# Designing a minibinder against precorrin-2 dehydrogenase

Precorrin-2 dehydrogenase target sequence: MWFPLFVNLKNKKVLVIGGGKVAFKKIIKIMEYEADITVIAENIAEEKLLELKNLKIENNRKIENNKDEIEKLVKEYFFVIAATDNEELNENVAEICDSKGILINNASSKTKMNVMFGGIVKNDEFQIAVSTSGKNCRRSRAMKSEIQKILDRIEK

Starting minibinder sequence: SLPYVEIILMIGGNIILIREPPPPPPDSDDDEDAVYITIPIQLGEIKATLRFAVRSDEDVRDALDFLEDFLRFLKRLSR

Structure prediction before any mutation:
């Protein structure tokens, strides 16, 4: 069961594996929270990622789907995001992270991970997330939009 | 009208309020009939989590009405 809580990412080491659009979207979501982000990708398919500042990018690095190599890599990190095109690699990274008690988000699966992202709505005072158990995304998106209108109304 | 809502309210890391929702109707199957929408909220040192059971567009409206009143309550509490 997914327990909703806020995680403080300030100065926490975060590893993003992947260089495509999915990786980029997740990087954007966490950048404003002052995380220490490292990106590893065999190639950077999303060029906007290269325009981001305050990231450590290891381009042209292939991660072998080998348990020992993955363990050595992930053990240094508080939070890992597996966002490659290789579903098997993502799942193996996720399994290893979960077994080691490392926070893991897996772009290839809704269940082979221990962290999921919620929809975030915020203003200068409130930070609000909206999540479901993975059902009825239409209503969740509609609620996110309506909550933004609520925040605009009460800001005064 | 009061929606089916669970509330957890914390101030400064201390749990101040837990409200359990009323029991669901006896013939309901929560996994098939309801979508649970969880809304964690932060306002400074105040943290709250609302969890709504939603089965219809009317339930969404009721949840949003409750949420607006609840956020205004949190603002009063923070001042």
């Amino acid at each position: 069961m997914w327990f909703p809580l806020f995680v403080n990412l300030k100065n926490k080491k975060v590893l993003v594996i992947g260089g495509g659009k999915v990786a980029f979207k997740k990087i954007i979501k966490i950048m404003e929270y002052e995380a220490d982000i490292t990106v590893i990708a065999e190639n950077i398919a999303e060029e906007k990622l290269l325009e981001l500042k305050n990231l450590k990018i290891e381009n042209n690095r292939k991660i072998e789907n080998n348990k020992d190599e993955i363990e050595k890599l992930v053990k240094e990190y508080f939070f890992v995001i597996a966002a490659t095109d290789n579903e098997e690699l993502n799942e193996n990274v996720a399994e290893i992270c979960d077994s080691k008690g490392i926070l893991i988000n897996n772009a290839s699966s809704k269940t082979k991970m221990n962290v999921m992202f919620g929809g975030i709505v915020k203003n200068d005072e409130f930070q609000i997330a909206v999540s479901t158990s993975g059902k009825n995304c239409r209503r969740s998106r509609a609620m996110k939009s309506e909550i933004q209108k609520i925040l605009d109304r009460i800001e005064k | 009208s009061l929606p089916y809502v669970e509330i957890i309210l914390m101030i400064g890391g201390n749990i101040i309020l837990i409200r359990e929702p009323p029991p669901p109707p006896p013939d309901s199957d929560d996994d098939e009939d309801a979508v649970y929408i969880t809304i964690p909220i932060q306002l400074g040192e105040i943290k709250a989590t609302l969890r709504f059971a939603v089965r219809s567009d009317e339930d969404v409206r009721d949840a949003l009405d409750f949420l607006e009143d609840f956020l205004r309550f949190l603002k009063r509490l923070s001042r």

All structures and outcomes described here were computed and remain unverified by experiment.

## Step 1: P40L

P40, in the binder's third strand, rested against target P4, F6 and A129. Against the target, the P40L variant was predicted to perform better than the starting design, and it was carried forward.

Leucine kept the backbone hydrogen bond to target A129 and covered P4, L5 and F6. It probably filled this nonpolar patch more fully, and unlike proline it had a backbone NH suited to strand pairing.

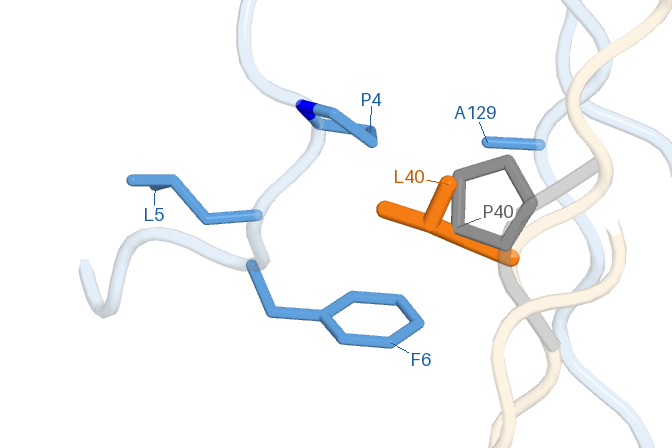
P40L beside target P4, L5, F6 and A129, with the old side chain gray, the new one orange and the target's residues blue. These views use one predicted model apiece and draw its polar contacts as dashes; the description keeps to bonds found in a majority of the models.

## Step 2: V35Q/L67Y/K75L

Binder V35 grazed target T132, S133 and R139. On the binder's helix, L67 touched target I147 and I150, while K75 formed a salt bridge with E125 and hydrogen-bonded to the I154 backbone. Given V35Q/L67Y/K75L, the model expected diminished binding.

Glutamine and tyrosine added hydrogen bonds, and leucine lay against target F126 and I154. Losing both of lysine's polar links may have outweighed these gains.

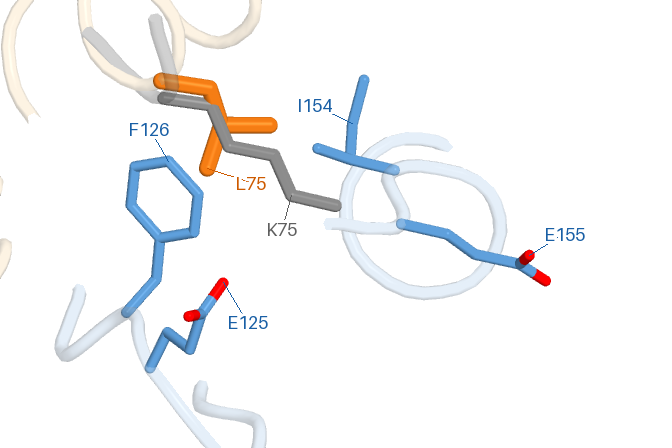
K75L near target E125, F126 and I154.

## Step 3: L40I/L67K/L71K

Binder L40 covered target P4, L5 and F6, L67 met I147 and I150, and L71 sat against F126, I128 and I154. Introducing L40I/L67K/L71K sharply lowered the predicted affinity.

The model could not place the variant reliably. Pushing two charged lysines against a hydrophobic surface was a plausible cause.

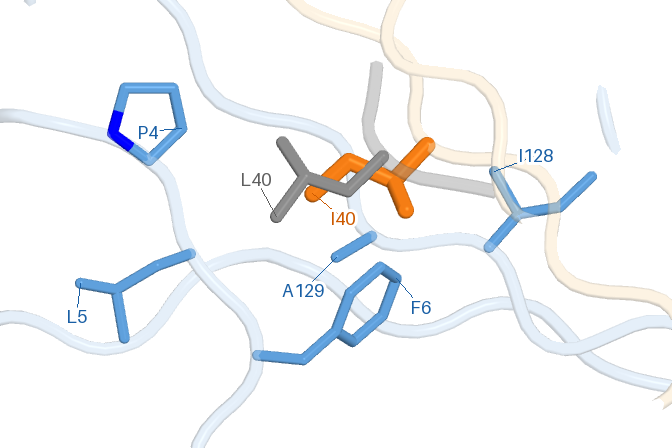
L40I, overlaid on the earlier design's pose, near target P4, L5 and F6.

## Step 4: L43G/E68F/L71K

Binder L43 contacted target E125 and F126, E68 touched I150 and paired with R153, and L71 lay against F126, I128 and I154. L43G/E68F/L71K left a much weaker binder in the prediction.

No dependable pose emerged. The replacements removed two leucines and the acidic half of a salt bridge, so several losses may have added up.

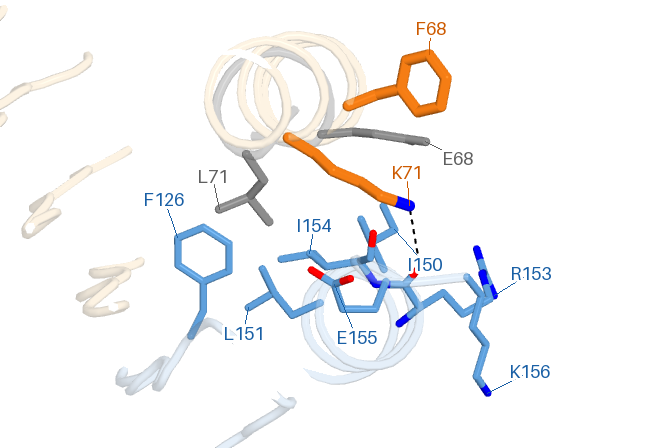
L71K and E68F near target F126, I150, R153 and I154.

## Step 5: N14K/P23L/L40R

Binder N14 and P23 had no lasting target contacts, while L40 covered target P4, L5 and F6. With N14K/P23L/L40R in place, the target was predicted to be engaged less well than by the best design so far.

Positions 14 and 23 stayed out of the interface. Arginine kept its backbone bond but touched only F6 of the target patch, suggesting that a charged side chain fitted poorly there.

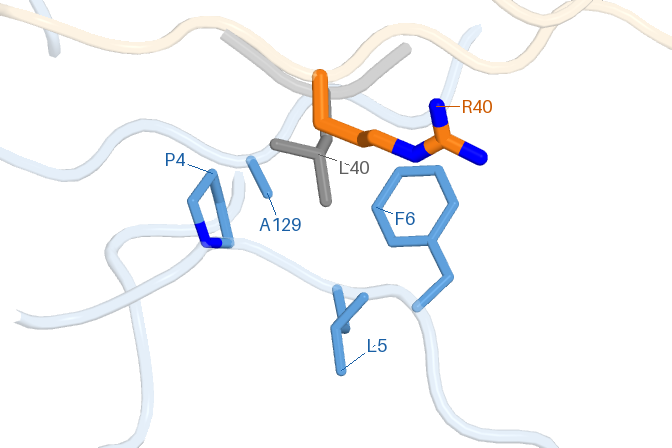
L40R beside target P4, L5, F6 and A129.

## Step 6: I39F/L40F/L43P

In the binder's third strand, I39 brushed target residues including V130 and I147, L40 covered the patch around F6, and L43 met E125 and F126. The I39F/L40F/L43P variant was predicted to perform far worse than the best design so far.

Binder F39 reached target I128, but F40 touched only F6 and P43 made no stable contact. Backbone bonds to target A129 and S133 disappeared, so the rings, the proline or both probably disturbed strand pairing.

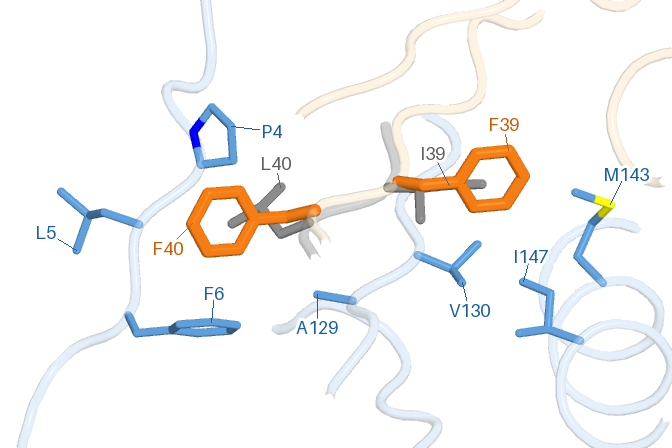
L40F and I39F near target F6, A129, V130 and I147.

## Step 7: L67M

Binder L67 lay against I147 and I150 on a target helix. Given L67M, the model expected essentially unaltered binding, and leucine was retained.

Methionine touched the same two residues, apparently serving as a similarly sized nonpolar substitute.

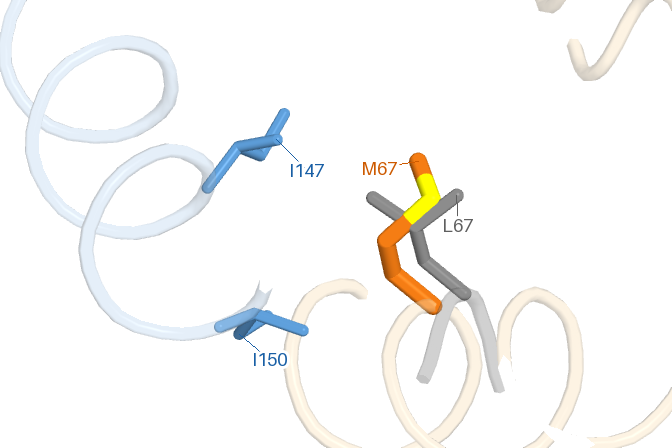
L67M beside target I147 and I150.

## Step 8: K47F

K47, in the binder's fourth strand, leaned on target F6. Introducing K47F kept the predicted affinity about level, so lysine stayed.

Phenylalanine also touched only F6. Lysine's carbon chain may already have supplied the packing available there.

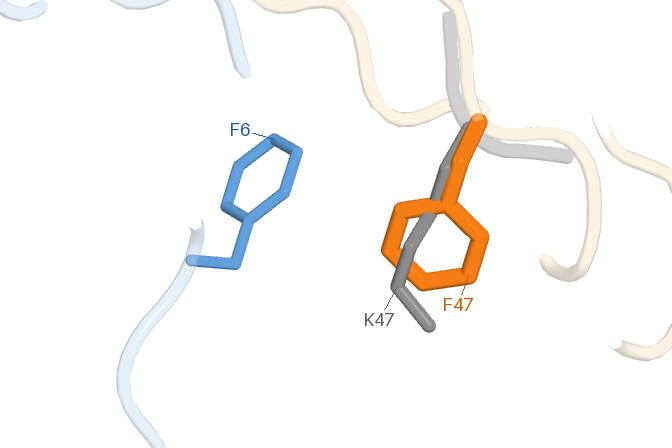
K47F beside target F6.

## Step 9: V35E/Q42E/D57E

Binder V35 only skimmed the target near R139, Q42 touched F6 and hydrogen-bonded to Q127, and D57 formed a salt bridge with R139. V35E/Q42E/D57E made for a stronger predicted binder, which became the best design so far.

Binder E42 and E57 preserved their predecessors' contacts. E35 added a hydrogen bond to target N136 and a second salt bridge to R139, whose side chain now also met binder I37. Better charge pairing was a likely explanation, though no replacement was tested alone.

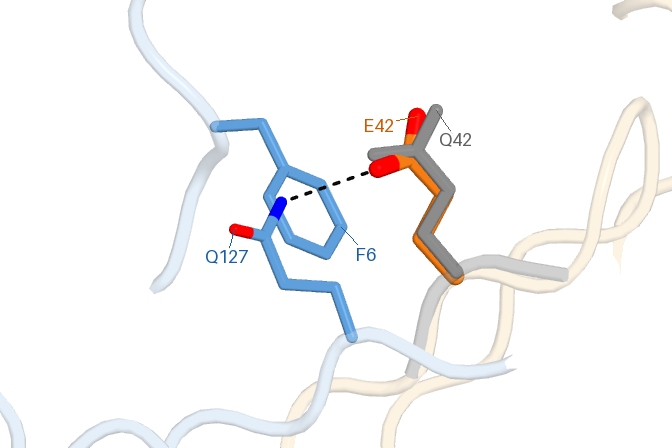
Q42E beside target F6 and Q127.

## Step 10: T38E/L71N/L74F

Binder T38 touched target P4 and made a backbone bond with S131. L71 sat against target F126, I128 and I154, and L74 grazed F126. With T38E/L71N/L74F in place, modelled engagement of the target was far poorer.

The variant's position was too uncertain to read contacts. Polar asparagine probably suited the hydrophobic site poorly, although the other replacements could have contributed.

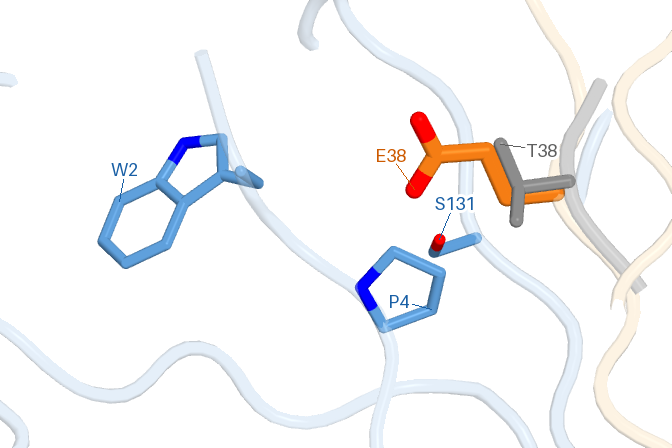
T38E near target W2, P4 and S131.

## Step 11: I18V/E42Q/K75R

Binder I18 made no regular target contact, E42 met target F6 and Q127, and K75 bonded to E125 and the I154 backbone. The I18V/E42Q/K75R variant was predicted to perform on par with the best design so far and was not adopted.

Valine stayed out of the interface, while glutamine and arginine preserved the existing bonds. This suggested that the charge at binder position 42 had mattered little in step 9.

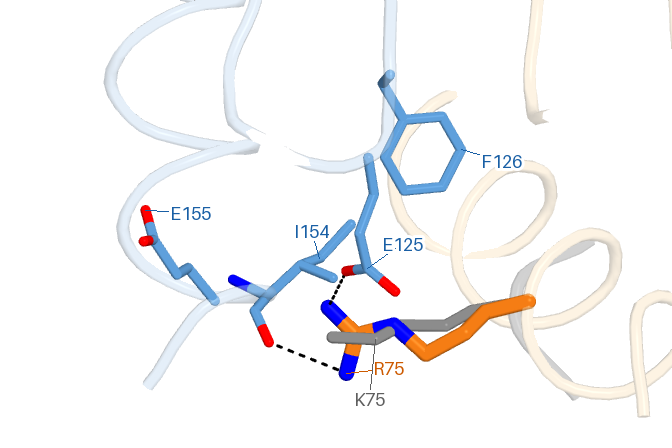
K75R near target E125, F126 and I154.

## Step 12: L40M/I41S/K47W

Binder L40 covered target P4, L5 and F6, I41 pressed against F126 and I128, and K47 touched F6. Given L40M/I41S/K47W, the model expected reduced binding.

Methionine reproduced leucine's contacts, but serine barely reached the target and tryptophan had no stable contact. Lost packing at binder position 41, 47 or both was the likelier cause.

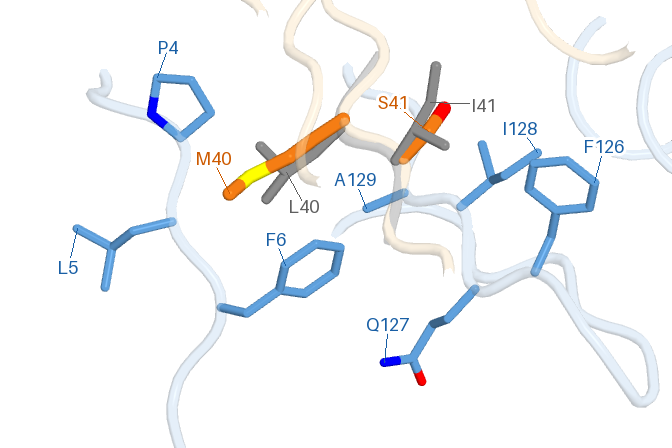
L40M and I41S near target P4, L5, F6, F126 and I128.

## Step 13: L71Q

Binder L71 spanned target F126, I128 and I154. Introducing L71Q lowered the predicted affinity.

Glutamine still touched F126 and I154 but lost I128. The site apparently needed a nonpolar side chain, consistent with the earlier variants carrying lysine or asparagine here.

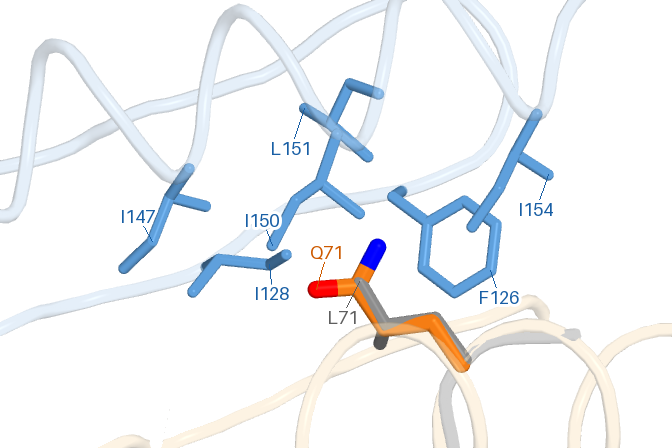
L71Q among target F126, I128, I147 and I154.

## Step 14: L43I

Binder L43 rested on target E125 and F126. L43I left an equally good binder in the prediction, and the best design so far was unchanged.

Isoleucine kept both contacts, suggesting that either branching pattern fitted.

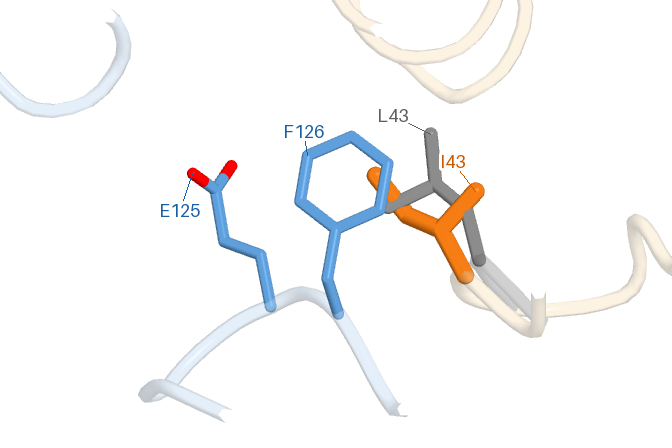
L43I beside target E125 and F126.

## Step 15: K75R

Binder K75 paired with target E125 and hydrogen-bonded to the I154 backbone. With K75R in place, the target was predicted to be engaged about as well as before, so lysine remained.

Arginine kept both bonds and added packing against I154. Either long, positive side chain seemed sufficient.

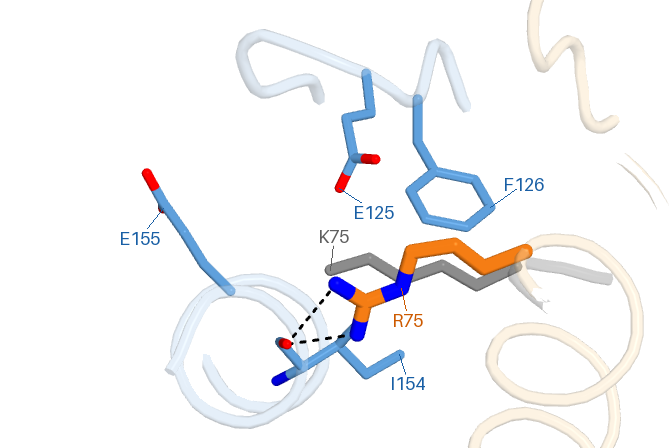
K75R beside target E125, F126 and I154.

## Step 16: L43P

L43 sat in the binder's third strand, against target E125 and F126. The L43P variant was predicted to perform far worse than the best design so far.

Proline lost target F126 and only brushed E125, and binder E42 lost its side-chain hydrogen bond to target Q127. Proline probably distorted the strand as well as removing packing, which could also help explain step 6.

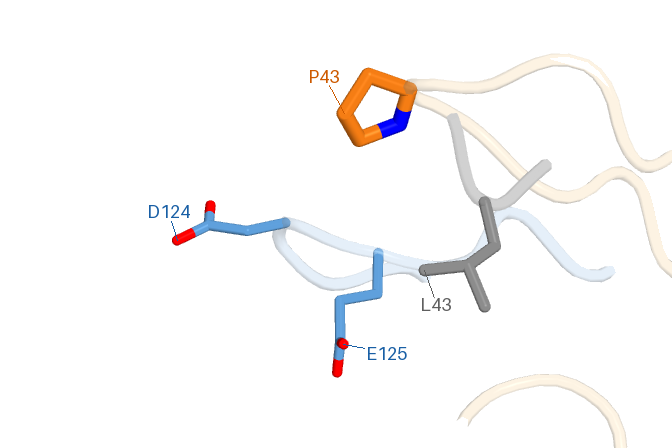
L43P near target D124 and E125, with the earlier binder overlaid on the new pose.

## Step 17: L43I/T49I/R79Q

Binder L43 contacted target E125 and F126, T49 in the fourth strand grazed P4, and the terminal R79 had no lasting target contact. Given L43I/T49I/R79Q, the model expected improved binding, and the variant was kept.

Binder I43 preserved its contacts, Q79 stayed out of the interface, and I49 settled against target P4 and F6. Since L43I alone had changed little, the added packing from T49I was the likeliest source of the gain, though it was not isolated.

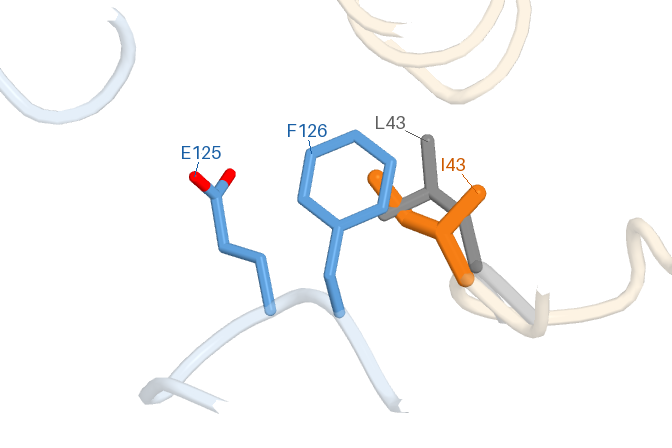
L43I beside target E125 and F126.

## The final design

The best design overall came from step 17 and carried V35E/P40L/Q42E/L43I/T49I/D57E/R79Q. It was predicted to bind far better than the starting design, with a confidently modelled interface.

Final sequence: SLPYVEIILMIGGNIILIREPPPPPPDSDDDEDAEYITILIEIGEIKAILRFAVRSEEDVRDALDFLEDFLRFLKRLSQ

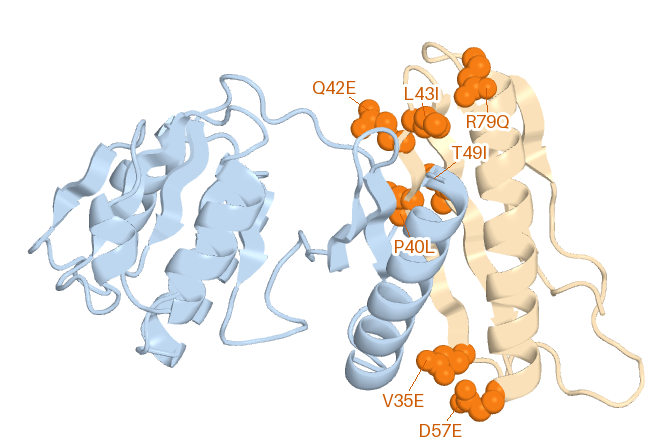
The final complex, with the target pale blue, the binder pale orange and side chains that differ from the start shown as orange spheres.

## What the target wants from a binder

The predictions favored a binder strand paired with the target's, with backbone bonds from binder positions 38, 40 and 42 to target S131, A129 and Q127. The best designs covered the target's P4/L5/F6 patch with leucine at binder position 40 and, in the last, isoleucine at 49. Target F126 and I128 were best met by aliphatic side chains: isoleucine at binder position 41, leucine or isoleucine at 43, and leucine at 71. Leucine or methionine at 67 suited target I147.

Around this core, the favored designs matched charges: binder glutamates at 35 and 57 for target R139, glutamate at 68 for R153, and lysine or arginine at 75 for E125.

The predictions argued most clearly against proline at binder positions 40 and 43 and polar side chains at 71. Arginine or phenylalanine at 40, serine at 41 and leucine at 75 also appeared in weaker predicted binders, but only alongside other replacements.